Q: The target is ribosomal protein S6 modification protein from Corynebacterium, possibly a single domain of it: MAGWIVVNHFYHSAKFAELHEWLLRAADQAGLKAQFVTNAQVQAQLERERPDWVVLWDKDVAVGRWLEARGVRCFNSAAAIEACDDKFRTYTCLLEAGIAQPDTMVVPLRFQPVAWQEQPFVDEAIEHFGLPVVVKESFGSFGAQVHLARTREDLVTWLGQLGARDGIVQEFVTESAGRDYRLQVIGDEVVATIERTAQPGEFRANLTHGGQARQVQATLEQERLAIAATRAVGAGFAGVDLLDGPDGPVVCEVNSNAHFVNMSRTTGIDIGRLIMEYVRDA

The starting design is a 90-residue minibinder: SMKEELLELLEDLDENASEDNEDFMMLISSILYFLESDDFDEDSEEDKEKIRKLFEGLSKLMDEDDKELQKIFEKVRKMMSKMFGDDFSN

How does it sit on the target?

A: The structures and outcomes here all come from prediction rather than measurement. The binder's second helix lies along target residues F10, Y11, H12, K15 and F16, and also meets F142. In the preceding loop, binder E19 hydrogen-bonds to the backbone of target N262 and M263, while binder D20 forms salt bridges with target R182 and R196.

Q: What does M to Q at binder position 25 do?

A: Predicted affinity is far lower. The methionine, in the second helix, rests against target K15, F16 and H259; with glutamine, no reliable binding arrangement emerges. A polar amide probably suits this largely aromatic patch poorly.

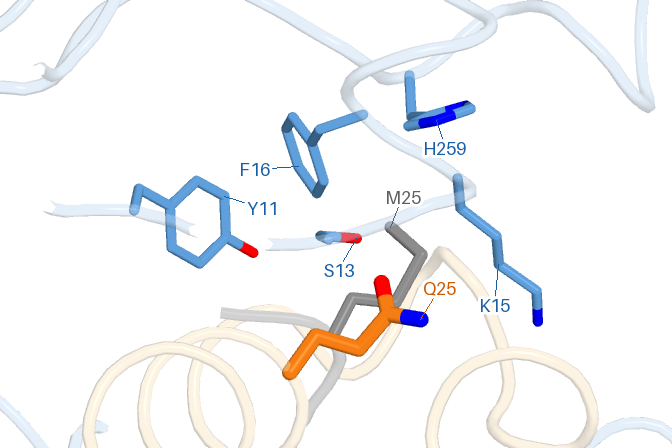
M to Q at position 25 beside target K15, F16 and H259, with the old side chain gray, the new one orange and target residues blue. Here and below, any dashes link polar atoms that lie close in one sampled model; the text goes by what most predictions agree on, which may be fewer bonds.

Q: And E to D at position 22 with L to I at 27?

A: This is expected to be a much weaker binder, and its placement is uncertain. Originally, E22 grazes target N257 and L27 leans on target F142. Both replacements favor helices less, which may matter, but their effects cannot be separated.

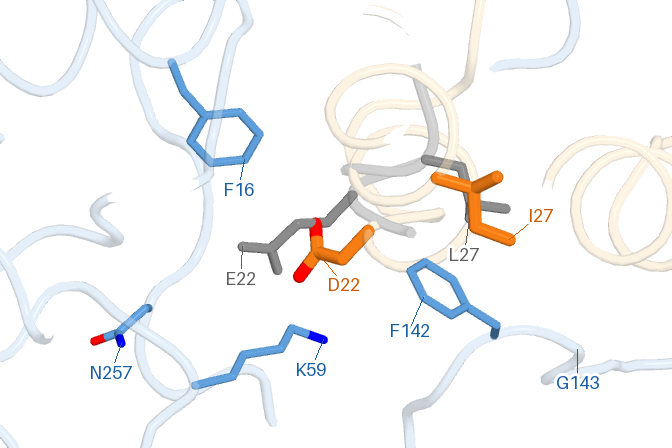
E to D at position 22 and L to I at 27, near target F142 and N257.

Q: What about E to P at position 19?

A: It is predicted to be damaging. Proline touches target K15, F16 and H259 but cannot make glutamate's hydrogen bonds. The binder shifts, and its M25 loses contact with target H259.

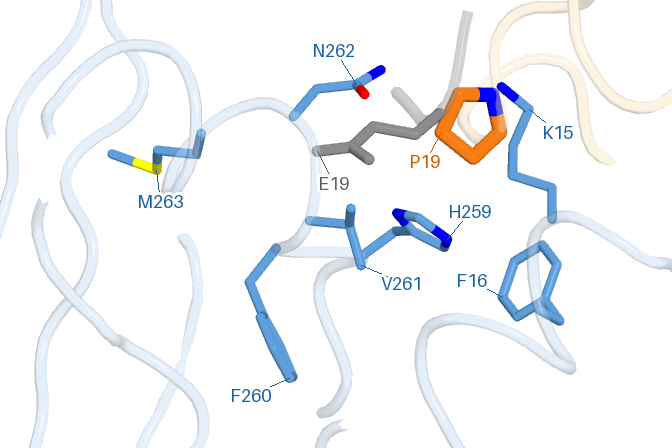
E to P at position 19, with target K15, F16 and H259 through M263.

Q: How do D to E at position 14 and E to D at 36 fare?

A: They are expected to reduce affinity. In the first helix, E14 adds a hydrogen bond to target S13, but in the second, the shorter D36 loses one to target H12. That loss may outweigh the gain.

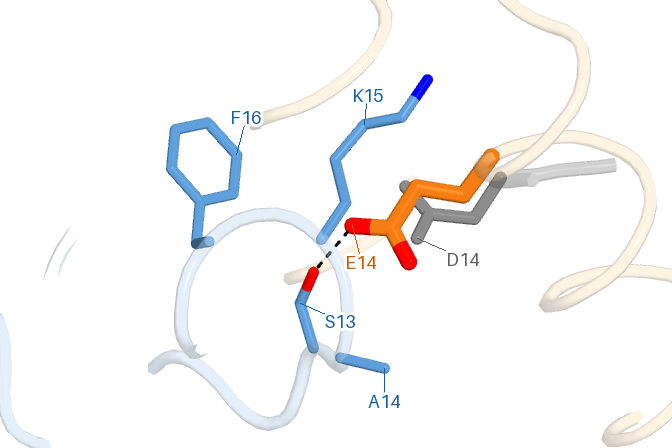
D to E at position 14, beside target S13 and K15.

Q: What follows from D to N at position 20 with E to D at 64?

A: Predicted affinity is about the same, so the starting design remains the best design so far. N20 replaces the salt bridges to target R182 and R196 with hydrogen bonds, suggesting that a neutral partner can serve. Loop position 64 makes no lasting contact either way.

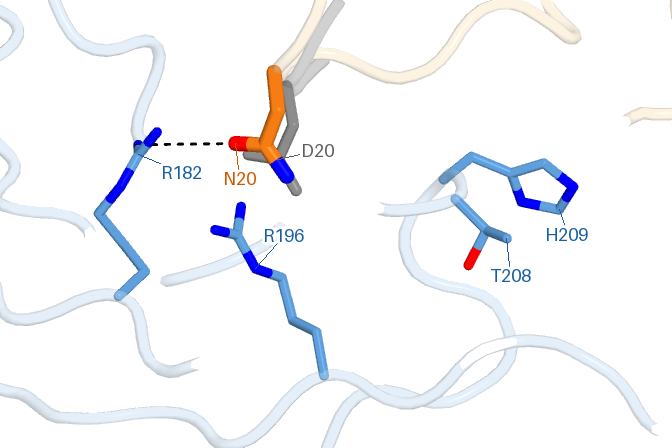
D to N at position 20, with target R182 and R196.

Q: And L to I at position 32 with S to E at 59?

A: This is a better predicted binder, and both changes carry forward. L32 rests on target H12, whereas I32 only brushes H12 and S13. Binder position 59, in the third helix, has no consistent contact before or after. The contacts do not explain the gain.

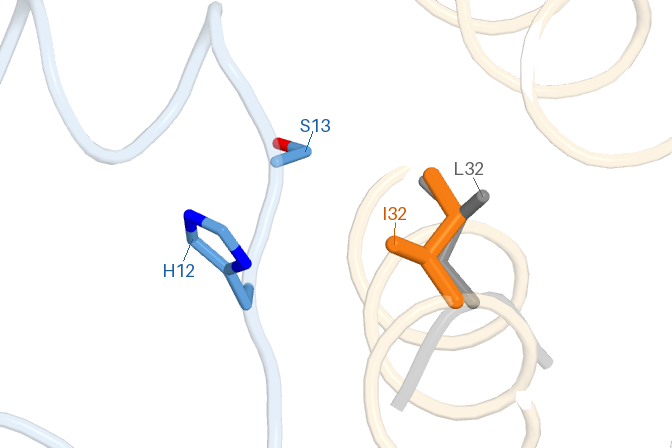
L to I at position 32, beside target H12 and S13.

Q: What about the trial pairing N to M at position 21 with D to G at 65?

A: Predicted affinity is lower. M21 skims target L207, where asparagine had no regular partner, and G65 removes an acid near target E202. Although that should ease repulsion, binder D14 and E19 lose hydrogen bonds to target K15 and M263, respectively. These loop changes may unsettle contacts elsewhere.

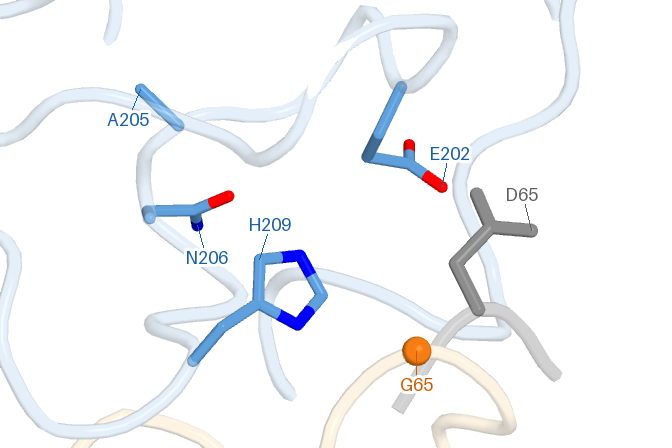
D to G at position 65, near target E202 and N206.

Q: How does E to Q at position 19 turn out?

A: It is expected to reduce affinity sharply, leaving no dependable model of the complex. Glutamate bonds to the backbone of target N262 and M263. Glutamine is similar in size but neutral, so charge probably matters: backbone NH groups at the start of a helix welcome a carboxylate.

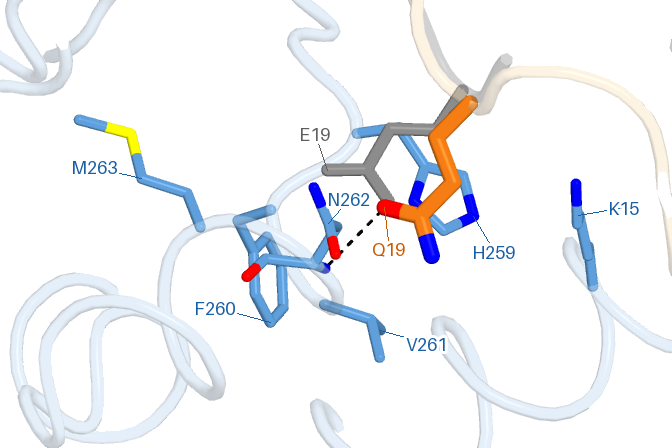
E to Q at position 19, with target H259, N262 and M263.

Q: And S to F at position 30?

A: It is expected to enhance affinity and joins the best design so far. Serine scarcely reaches target F10, Y11 and F142, whereas phenylalanine settles against F10, plausibly burying more nonpolar surface. Binder E11 and I32 also gain contact with target S13.

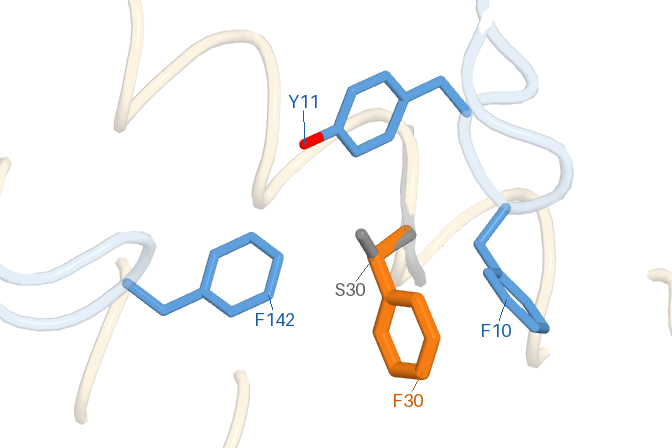
S to F at position 30, among target F10, Y11 and F142.

Q: What happens with E to D at position 19 and S to A at 29?

A: The pair is predicted to be tolerated, without a gain, and is not kept. D19 loses bonds to the backbone of target V261 and M263 but forms a salt bridge with target K15, perhaps compensating. A29 gives up serine's hydrogen bond to target S13 while retaining the backbone bond to target H12.

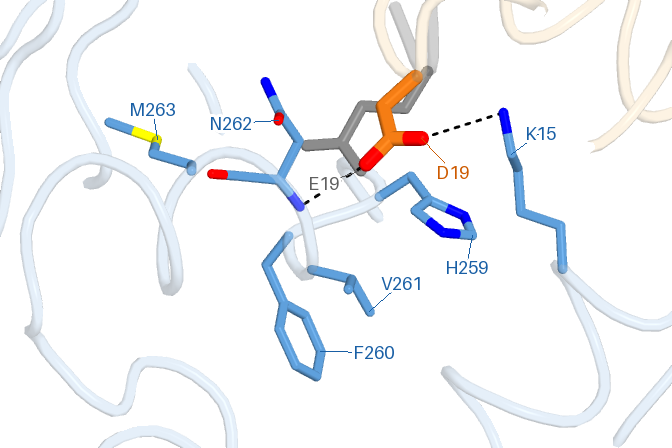
E to D at position 19, with target K15, H259 and N262.

Q: Suppose E to D at position 19 comes with N to D at 21 instead?

A: Predicted affinity is essentially unchanged, and neither change is kept. D19 again pairs with target K15 and hydrogen-bonds to target H259 and N262. Position 21 loses only a glancing contact with target H209.

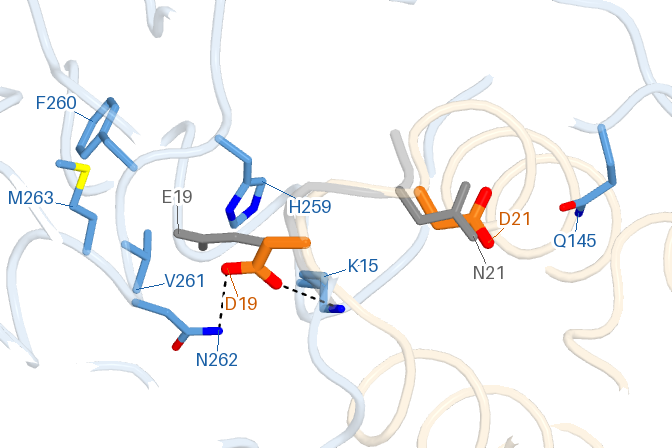
E to D at position 19 and N to D at 21, with target K15, H259 and N262.

Q: What about S to N at position 18 with E to F at 22?

A: This is a poorer predicted binder. N18 meets target N206 and F22 lies against target F16 and K59, but E22's salt bridge to K59 disappears. The binder shifts, and its E19 loses bonds to target V261 and M263. The new packing apparently cannot repay those losses.

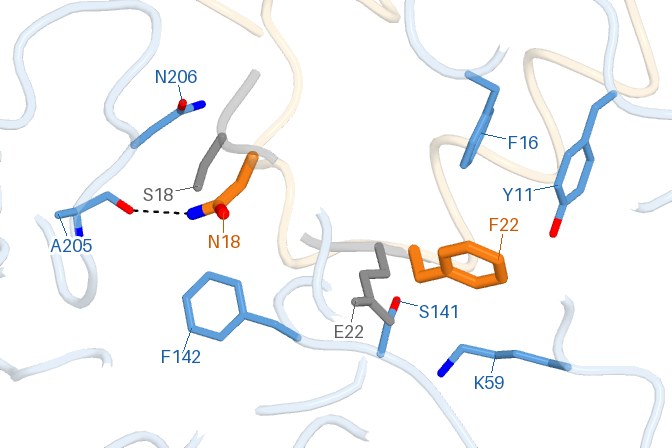
S to N at position 18 and E to F at 22, near target F16, K59 and N206.

Q: And K to S at position 60?

A: Predicted affinity holds about level, and the change is not adopted. Lysine, in the third helix, lies against target Q145, which serine hardly reaches. That contact seems to contribute little.

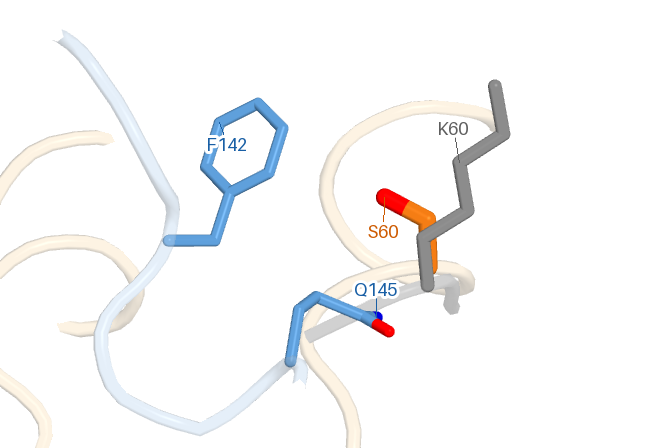
K to S at position 60, beside target F142 and Q145.

Q: What does Y to K at position 33 do?

A: It is predicted to be severely damaging. Tyrosine sits against target F10 and H12; with lysine, the binder has no convincing placement. A flexible, charged chain probably cannot replace the ring's broad packing surface.

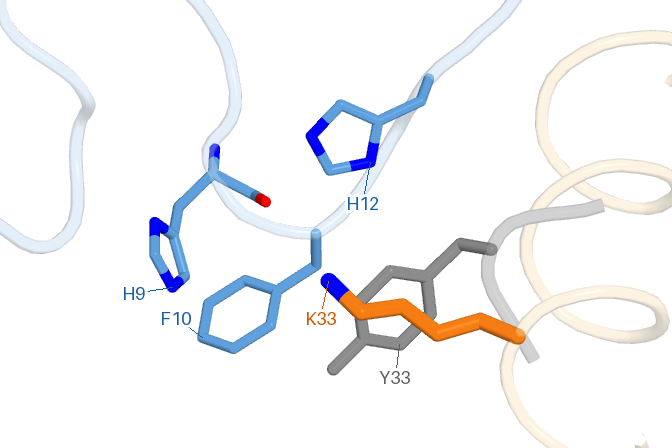
Y to K at position 33, with target H9, F10 and H12.

Q: How about M to E at position 26 with D to P at 63?

A: This is expected to be a stronger binder, and both changes are kept. E26 gives up methionine's contact with target F142 but stays against Y11 and F16 and adds a salt bridge to target K59. P63 loses aspartate's salt bridge to target R204, though it may stiffen its loop. Binder N16 and S18 gain hydrogen bonds to target H209 and N206. Either change, or both, could be responsible.

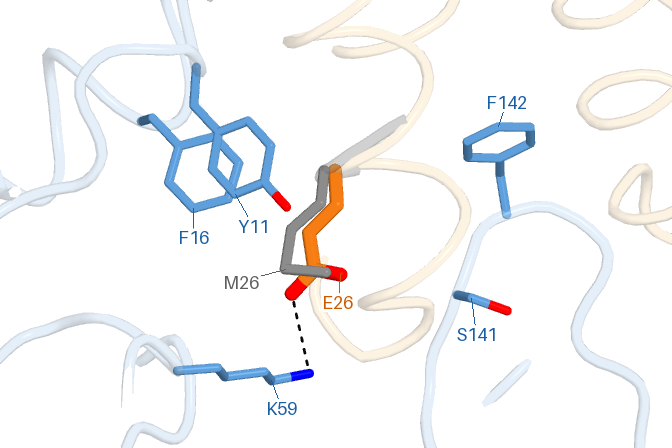
M to E at position 26, among target Y11, F16, K59 and F142.

Q: Which design is best overall?

A: The one combining E26, F30, I32, E59 and P63 is a far better predicted binder than the start, with a confidently modelled interface: SMKEELLELLEDLDENASEDNEDFMELISFIIYFLESDDFDEDSEEDKEKIRKLFEGLEKLMPEDDKELQKIFEKVRKMMSKMFGDDFSN

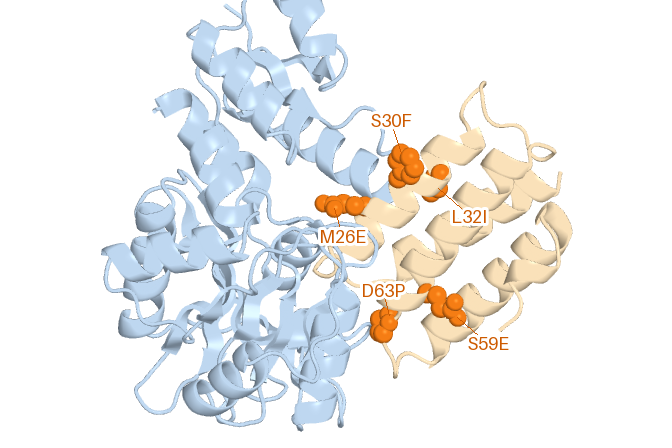
The final complex, with the target pale blue, the binder pale orange and side chains that differ from the start as orange spheres.

Q: What does this target want from a binder?

A: The predictions favor a helix offering nonpolar and aromatic side chains to the target's F10 to F16 stretch: methionine at binder position 25, phenylalanine at 30 and tyrosine at 33. They also favor an acid at binder position 19, facing target N262. From paired changes, and so less certainly, they favor glutamates at 22 and 26 near target K59, and accept aspartate or asparagine at 20 beside the target's arginines. They argue against glutamine at 25, lysine at 33, and removing the negative charge at 19.